This site asks an antibody to cover exposed nonpolar side chains on a set of helices while also accommodating the serines among them and an acidic loop at their edge. The target is a carrier domain-containing protein from Holophagaceae, and the binder is an antibody Fv. All structures and outcomes here are computed predictions, not laboratory measurements.

Target sequence: MDVFYQKLREILECEDVRRDSDIGDFENWDSLGVLTILAMIDSEYKVALSSEEFLTVRRVGDLEDLLRAKLGR

Starting design: VH: QVQLPESGPRLVKPSETLSLTCSVSGESLISPLSYYTWIRQHPGKGLEWIGNIYPYRKASYSPSLKTRLTISIDTSKNQFYLRLNSATAADTAVYYCARFAFDVESGILEFTFTAVWGQGTTVTVSS VL: DIVMTQSPLSLPVTPGEPASISCRSSQSLELIEGIDMLDWYLQKPGQSPQLLIYLFSNKASGVPDRFSGSGSGTYFTLKISRVEAEDVGVYYCMQGLQSPDTFGQGTKVEIK

Folding the sequences together gives this model.
């Protein structure tokens, strides 16, 4: 998952992105940032997360777990 | 259905604060893919973006208005607000609130976008 | 600030004929490949603006098929294949890529 966190740091413009990071702490976690994150996940992993699935995310680790679940089939 | 009526005084004296409320019905104000917006239109002119308020109560402001401008949200009342200090005649306009939302369906990455506008309220700044 | 420039600013039309409105941005509106942050709105006389086209080429719900959007980067076009009387009003492009969000000047479409 190193690429996932590297891309998140670029999108969020923040070096300190950890599994336990609260999404509310990021300035760039707004509608445009979220669109960019969803597009990155599709591009890097060929996974299309829905808005409903994304609403369950409170910490960065929740998003990582959602991605791993989609990939682990 | 989402509805966004604007309310507030229609006449504001110069140097006073222009204050408007947008009351949102049909949805909660807590969504990471939605944002709420103030836009104005001067008489006979085009649309001018004023600012957005996002989830987590972060706001983004027009640089030309930023020093006088506050946009805030009260999720318990399902309302968001415009406050523009030191009003002048140049602030006379129709003021709209709006809600913009992106949505992504499962399966294939496909973004949809919706926009809902209030009916607008005319604010006149005059002695 | 991204400056949005519309052309023409006034567009008299005859019902049944095509119409075309252009919008040029001072810098690219591409978020990612295939997604440009450009929307089109119509403000009919006495009404609030309504969304016609989002992300440069997608029709909003309920928008007739005669409306289409195209373009990329810095140049975008709204086309009406056959203008109807109900299409009169002022058309605005808007960019949502970079704060502050900015509108074009508007194109007034009217029956001549």
């Amino acid at each position: 998952m190193d690429v996932f966190y590297q891309k998140l740091r670029e999108i969020l413009e923040c070096e300190d992105v950890r599994r336990d990071s609260d999404i509310g702490d990021f300035e760039n976690w707004d509608s445009l940032g979220v669109l960019t994150i969803l597009a990155m996940i599709d591009s890097e992993y060929k996974v299309a997360l829905s808005s409903e699935e994304f609403l369950t995310v409170r910490r960065v680790g929740d998003l990582e777990d959602l991605l791993r679940a989609k990939l682990g089939r | 259905q989402v509805q966004l009526p604007e309310s507030g005084p229609r006449l504001v004296k110069p140097s006073e604060t222009l204050s408007l409320t947008c009351s949102v019905s049909g949805e909660s104000l807590i969504s990471p893919l939605s944002y709420y917006t103030w836009i104005r239109q001067h008489p006979g002119k085009g649309l001018e973006w004023i600012g957005n308020i996002y989830p987590y109560r972060k706001a983004s402001y027009s640089p030309s208005l930023k020093t006088r401008l506050t946009i805030s949200i009260d999720t318990s009342k399902n309302q968001f607000y415009l406050r523009l200090n030191s009003a002048t005649a140049a602030d006379t306009a129709v003021y709209y609130c709006a809600r913009f939302a992106f949505d992504v369906e499962s399966g294939i990455l496909e973004f949809t976008f919706t926009a809902v506008w209030g009916q607008g309220t005319t604010v006149t700044v005059s002695s | 600030d991204i400056v949005m420039t519309q052309s023409p600013l006034s567009l008299p039309v005859t019902p049944g004929e095509p119409a075309s409105i252009s919008c040029r941005s001072s810098q690219s509106l591409e978020l990612i490949e295939g997604i440009d942050m450009l929307d089109w709105y119509l403000q009919k006389p006495g009404q609030s603006p309504q969304l016609l086209i989002y992300l440069f080429s997608n029709k909003a719900s309920g928008v007739p098929d005669r409306f289409s959007g195209s373009g990329s980067g810095t140049y975008f076009t709204l086309k009406i294949s056959r203008v109807e009387a109900e299409d009169v009003g002022v058309y605005y492009c808007m960019q949502g890529l970079q704060s502050p969000d900015t509108f074009g000047q508007g194109t007034k479409v009217e029956i001549k």

HC and LC mark the binder's heavy and light chains, each numbered sequentially rather than by an antibody scheme. At the start, HC P32 and L33 lie against target L55, V34 and S51, and HC F102 and F111 meet target L35. CDR-H2 reaches target I23, E27 and D30, while CDR-L1 touches target L32 and A39.

## Round 1: HC D103N

HC D103N, in CDR-H3, leaves computed binding about the same. The asparagine hydrogen-bonds to target S51 just as the aspartate does, which suggests that this contact does not need a negative charge. The starting design remains the running best.

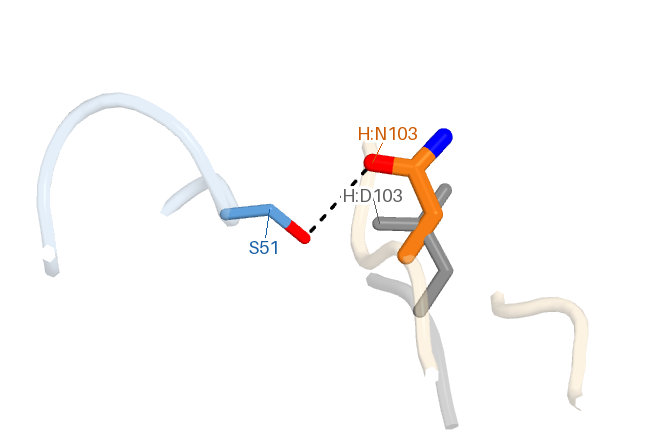
HC D103N beside target S51, with the old side chain gray, the new one orange and the target blue. Here and below, any dashes link polar atoms that lie close in one sampled model; the discussion ignores those that don't recur across predictions.

## Round 2: HC L33E+F102I

HC L33E+F102I, in CDR-H1 and CDR-H3, scores below the running best and is dropped. Originally HC L33 rests on target V34 and S51, and HC F102 on target L35. The variant cannot be placed reliably, so its contacts are unknown. Burying a carboxylate beside a valine is a plausible cost, but the two changes are not separated.

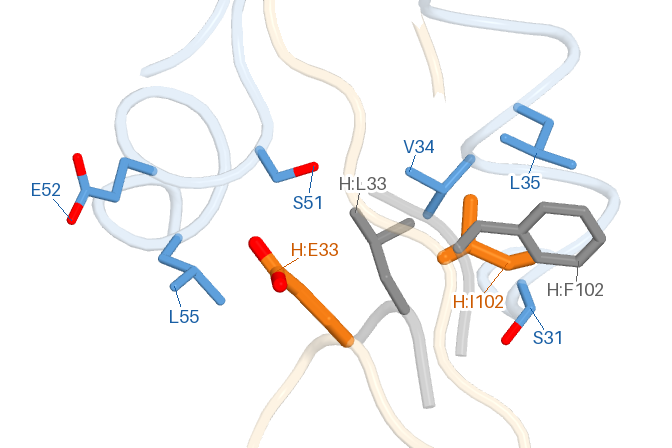
HC L33E+F102I overlaid on the earlier pose, with target S31, V34, L35, S51, E52 and L55.

## Round 3: HC F102I+F111L

With HC F102I+F111L, both in CDR-H3, the modelled interaction holds level, and the pair is not kept. HC I102 still packs against target L35, but HC L111 only grazes it. HC I108 gains contact with target D42 as HC V104 loses target L38. Aromatic rings seem dispensable here when the replacements are nonpolar.

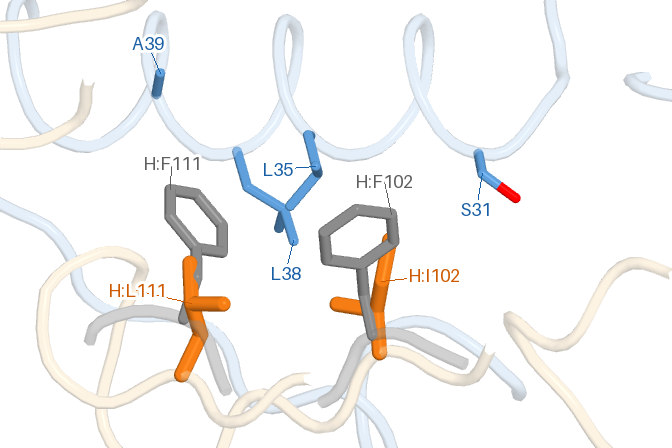
HC F102I+F111L with target S31, L35, L38 and A39.

## Round 4: HC L33N+S106Y

Computed binding goes down with HC L33N+S106Y, and the running best stands. Asparagine replaces the leucine lying on target V34 and S51, while a bulky tyrosine replaces a CDR-H3 serine that skims target A48 and S50. No dependable pose emerges. Both polar replacements of HC L33 accompany a decline, which hints at a nonpolar preference, though neither is tested alone.

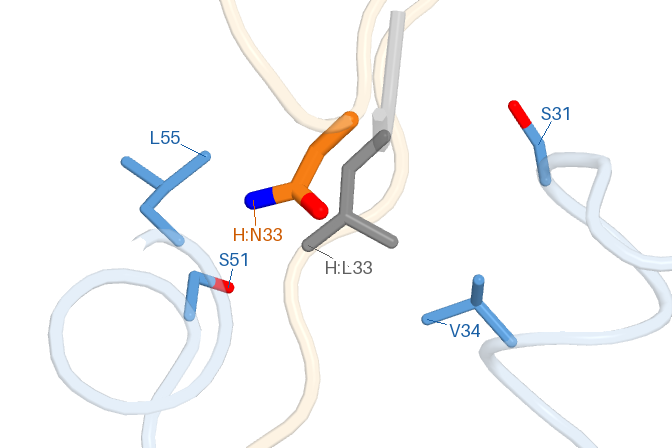
HC L33N overlaid on the earlier pose, with target S31, V34, S51 and L55.

## Round 5: LC L31I

LC L31I, in CDR-L1, scores level with the running best and is not adopted. The leucine brushes target L32, L35 and T36, whereas the isoleucine settles onto L32. HC Y54 and Y56 also gain hydrogen bonds to the backbone of target S31 and W29, respectively, without any net predicted benefit.

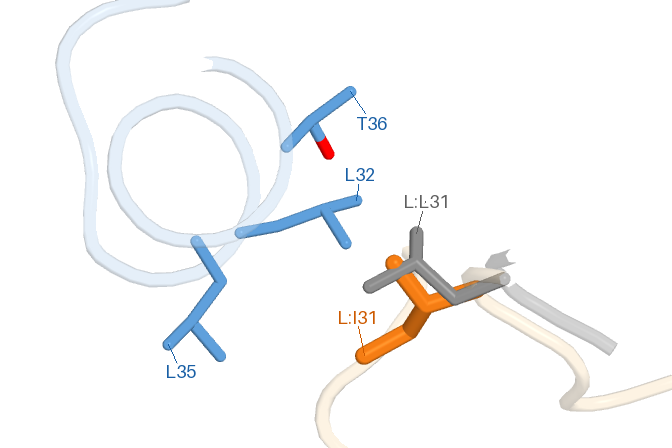
LC L31I near target L32, L35 and T36.

## Round 6: HC V104I+L109S

The CDR-H3 pair HC V104I+L109S is computed to be neutral and is set aside. HC I104 loses the valine's packing on target L38 and S50 but keeps its main-chain hydrogen bonds to target S51. HC S109 gives up the leucine's contact with target D42. These side-chain contacts appear to contribute little.

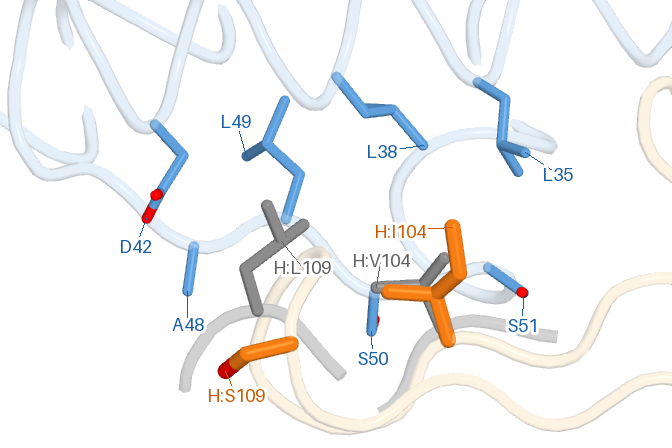
HC V104I+L109S with target L35, L38, D42 and A48 through S51.

## Round 7: HC D103T

HC D103T makes no appreciable difference to computed binding, so the aspartate stays. Threonine loses the hydrogen bond to target S51, and neighbouring HC V104 comes away from target L38. A hydrogen bond that water can replace is often worth little, which may be the case here.

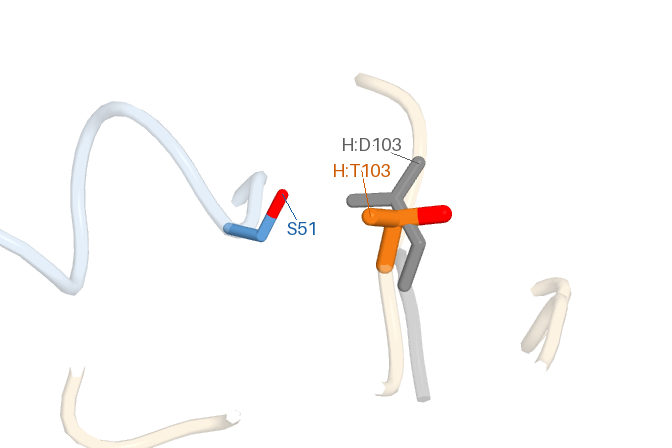
HC D103T next to target S51.

## Round 8: HC D103S+E105Q

HC D103S+E105Q ties with the running best and is not carried forward. HC S103 keeps only a faint contact with target S51 in place of the hydrogen bond. HC Q105 skims target A48 and S50, much as the glutamate skims S50. Neither of these CDR-H3 charges seems necessary.

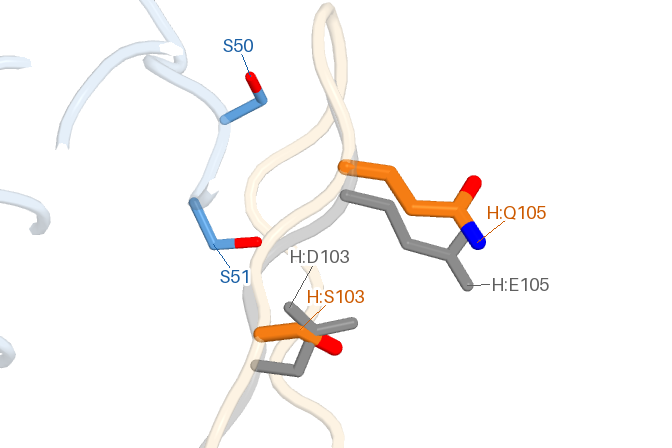
HC D103S+E105Q with target S50 and S51.

## Round 9: HC P32V + LC G96M

The modelled interaction is essentially unchanged by HC P32V + LC G96M, and the starting design stays in place. In CDR-H1, valine trades the proline's contact with target L55 for target V34 and F54, apparently an even exchange of nonpolar surface. In CDR-L3, methionine is as marginal against target L32 as glycine.

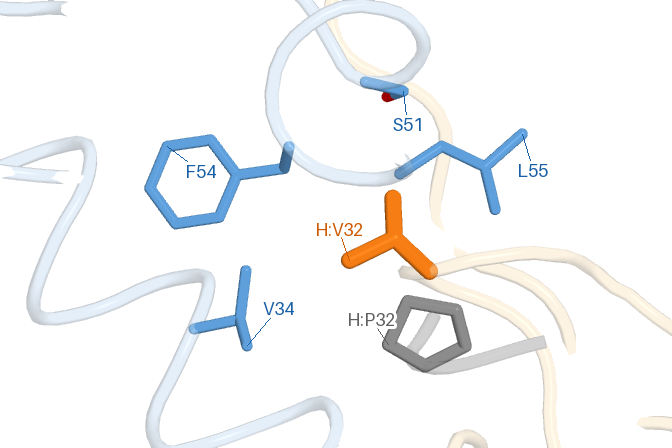
HC P32V with target V34, S51, F54 and L55.

## Round 10: HC Y35N+S60K

Computed binding goes up with HC Y35N+S60K, which becomes the running best. In CDR-H2, a serine with no lasting target contact gives way to a lysine that forms a salt bridge with target D30. In CDR-H1, the smaller asparagine only grazes target S31, where the tyrosine packs.

HC Y54 gains hydrogen bonds to target S31, and HC R57 to the backbone of target W29, while HC P32 and K58 lose their packing on target L55 and E27. Charge pairing with the acidic loop is a likely contributor, but the room freed by the tyrosine may matter too.

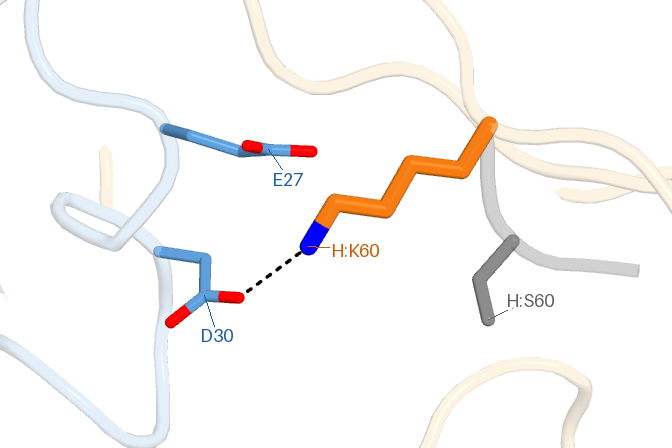
HC S60K with target E27 and D30.

## Round 11: HC L33F+D103N

HC L33F+D103N is computed to be unfavorable and is discarded. The phenylalanine keeps the leucine's contacts with target V34 and S51 and adds F54 and L55, but the main-chain hydrogen bond to target S31 disappears. HC N103 turns a faint contact with target S51 into a hydrogen bond, and more packing appears elsewhere. The contacts are mostly gains and do not readily explain the decline.

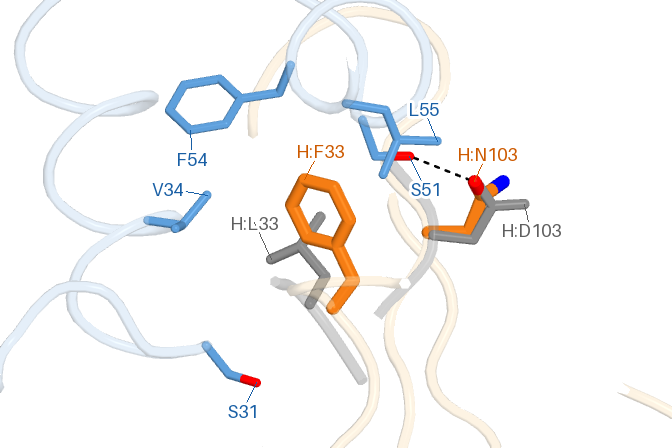
HC L33F+D103N with target S31, V34, S51, F54 and L55.

## Round 12: HC S31A

The modelled interaction gets weaker with HC S31A, in CDR-H1, so the serine stays. It lightly touches target L55, and alanine has no stable target contact. HC P32 regains target L55, and HC K60 bonds to the backbone of target E27. None of this accounts for the loss, though the hydroxyl might help shape its own loop.

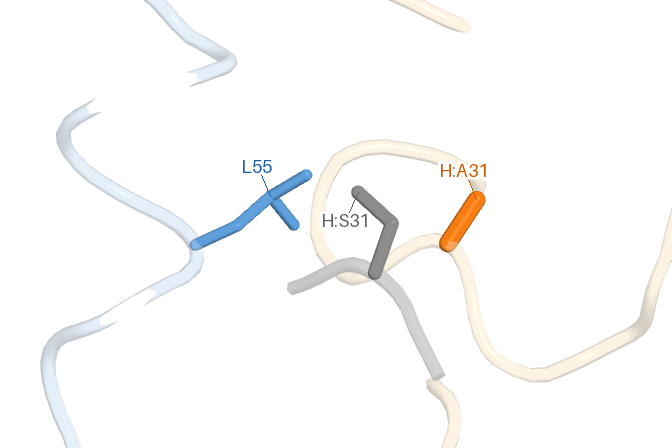
HC S31A near target L55.

## Round 13: HC P55Y+K58N

HC P55Y+K58N, both in CDR-H2, scores above the running best and replaces it. Neither old residue holds a steady target contact. The tyrosine just reaches target L55 and R58, and the asparagine stays unengaged.

Nearby, HC P32 now packs against target F54 and L55, and HC Y56 against target I23, while HC L33 leaves target S51. The benefit may be indirect, perhaps because removing a proline or a charge lets the loops seat differently.

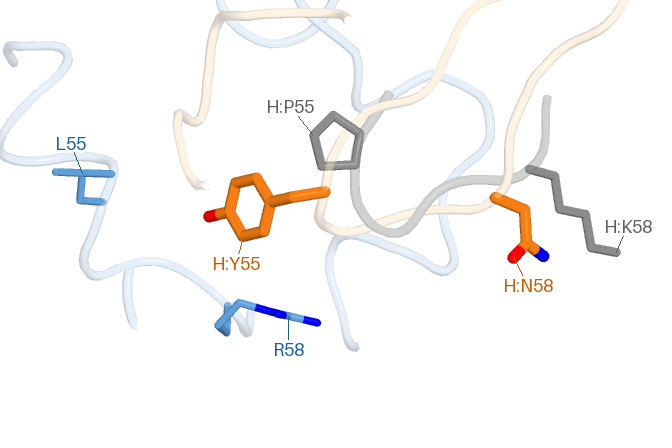
HC P55Y+K58N with target L55 and R58.

## Round 14: HC V104I

On its own, HC V104I leaves computed binding where it is and is not kept. Isoleucine preserves the valine's contact with target L38 and its main-chain hydrogen bonds to target S51, and also reaches target L35. That extra nonpolar contact seems to add little.

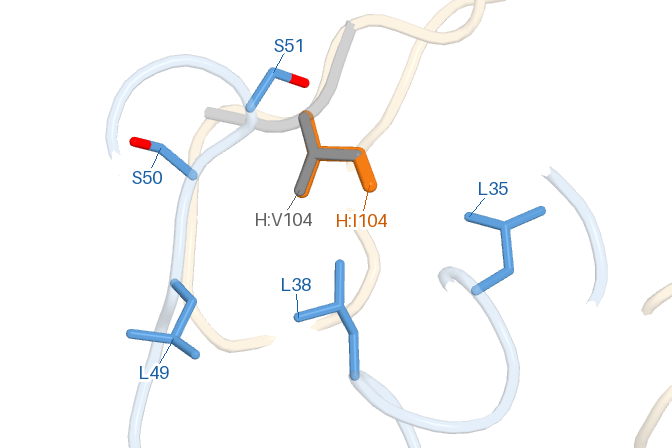
HC V104I with target L35, L38, L49, S50 and S51.

## Round 15: HC L33F

With HC L33F alone, the modelled interaction gets stronger, giving a new running best. The leucine packs against target V34 and bonds through its backbone to target S31. The larger ring spans target V34, L35 and L38, plausibly covering this nonpolar helix face more fully.

The pose also shifts. HC I30 meets target L55 and HC N35 hydrogen-bonds to target D30, while HC Y54 and Y56 lose their bonds to target S31 and W29. In round 11 the same ring lies toward target F54 and L55, so its value apparently depends on the surrounding sequence, which here includes HC P55Y+K58N and lacks HC D103N.

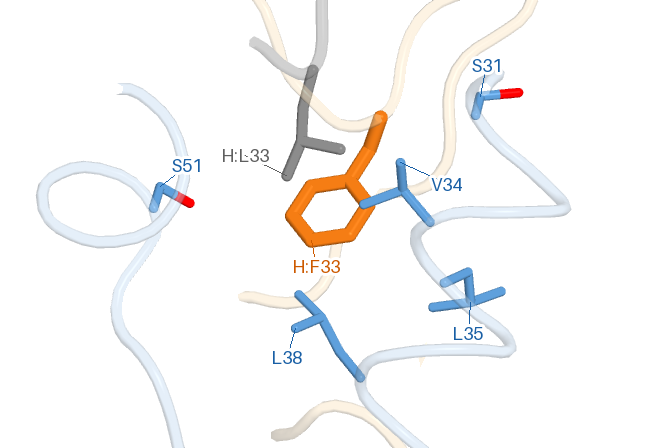
HC L33F with target S31, V34, L35, L38 and S51.

## Round 16: HC P32Q+V104I

HC P32Q+V104I scores far below the running best and is rejected. The proline sits against target S51, F54 and L55. Glutamine instead packs against target I23 and F54 and hydrogen-bonds to target W29 and the backbone of F54 and V57. HC I104 engages target S50 and S51, whereas the valine now only brushes target L35.

The binder moves, separating HC I30 from target L55 and HC N35 from target D30. The new hydrogen bonds presumably fail to pay for that displacement.

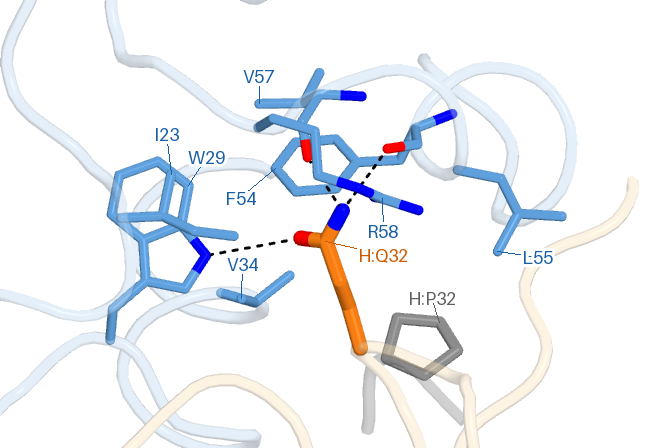
HC P32Q with target I23, W29, V34, F54, L55, V57 and R58.

## Round 17: HC P32Q + LC L97I

Computed binding goes down sharply with HC P32Q + LC L97I, and neither change is retained. Glutamine replaces the proline's contacts as in round 16, while the CDR-L3 isoleucine firms up a light contact with target L32. The pose shifts again, and HC I30, F33 and N35 lose interactions with target L55, L35 and D30, respectively. As the change common to both large drops, the long polar glutamine is the likely cause.

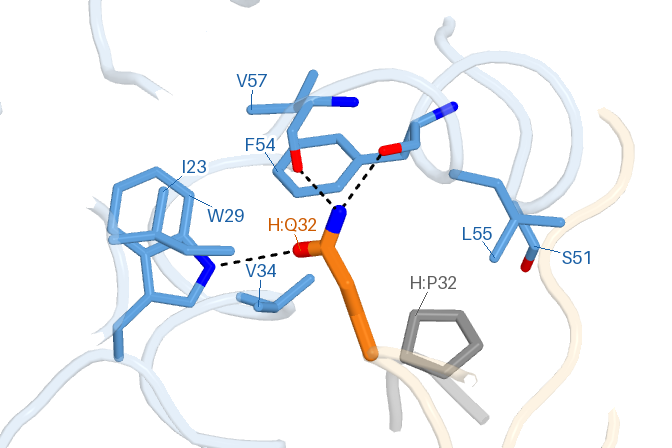
HC P32Q with target I23, W29, V34, S51, F54, L55 and V57.

## Round 18: HC S34A+V104I

HC S34A+V104I is computed to be neutral, and the running best stands. Before and after, HC position 34 in CDR-H1 only skims target S31, and HC position 104 only skims target L35. Tolerance of HC V104I in this background further implicates the glutamine in round 16.

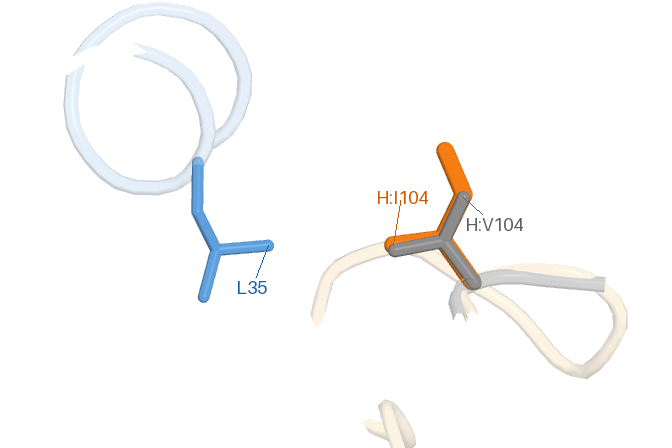
HC V104I beside target L35.

## The final design

The overall best is the round 15 design, which carries HC L33F+Y35N+P55Y+K58N+S60K. It scores far above the start, and its interface is predicted with confidence.

Final sequence: VH: QVQLPESGPRLVKPSETLSLTCSVSGESLISPFSNYTWIRQHPGKGLEWIGNIYYYRNAKYSPSLKTRLTISIDTSKNQFYLRLNSATAADTAVYYCARFAFDVESGILEFTFTAVWGQGTTVTVSS VL: DIVMTQSPLSLPVTPGEPASISCRSSQSLELIEGIDMLDWYLQKPGQSPQLLIYLFSNKASGVPDRFSGSGSGTYFTLKISRVEAEDVGVYYCMQGLQSPDTFGQGTKVEIK

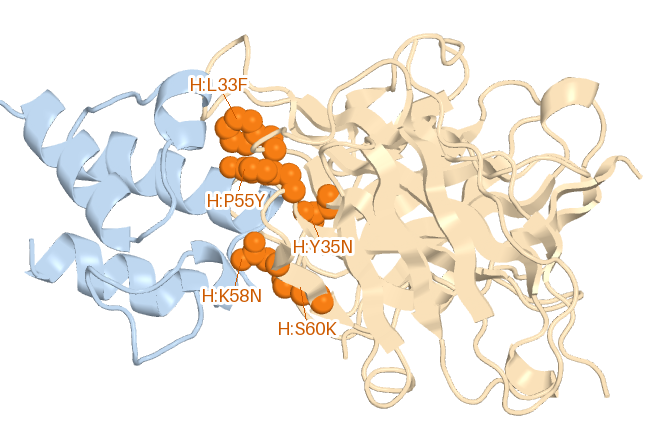
The final complex, with the target pale blue, the binder pale orange and side chains that differ from the start as orange spheres.

## What this target wants

The predictions favor nonpolar cover over the helices. HC F33 spans target V34, L35 and L38, although its benefit appears only in the later sequence context. HC F102, I108 and F111 also converge on target L35, and LC L31 and M37 cover target L32. Around target F54 and L55, the predictions favor a compact nonpolar residue at HC position 32, supported by HC I30 and Y55. Proline serves there, and valine is tolerated in the starting background.

Along the acidic edge, they favor positive charges and hydrogen-bonding groups. HC K60 pairs with target D30 and HC R57 with target D22. In the final pose, HC N35 bonds to target D30 and S31, and HC N58 to the backbone of target I23 and F26, with HC Y54 and Y56 packing alongside. The lysine and both asparagines arrive in paired changes, so their individual contributions are uncertain.

The predictions argue against glutamine at HC position 32 and, more tentatively, against polar or acidic residues at HC position 33. They also favor keeping serine over alanine at HC position 31. Modest substitutions at HC positions 103 and 104 offer no computed gain, and added contacts are a poor guide when they pull CDR-H1 away from target L55 and D30.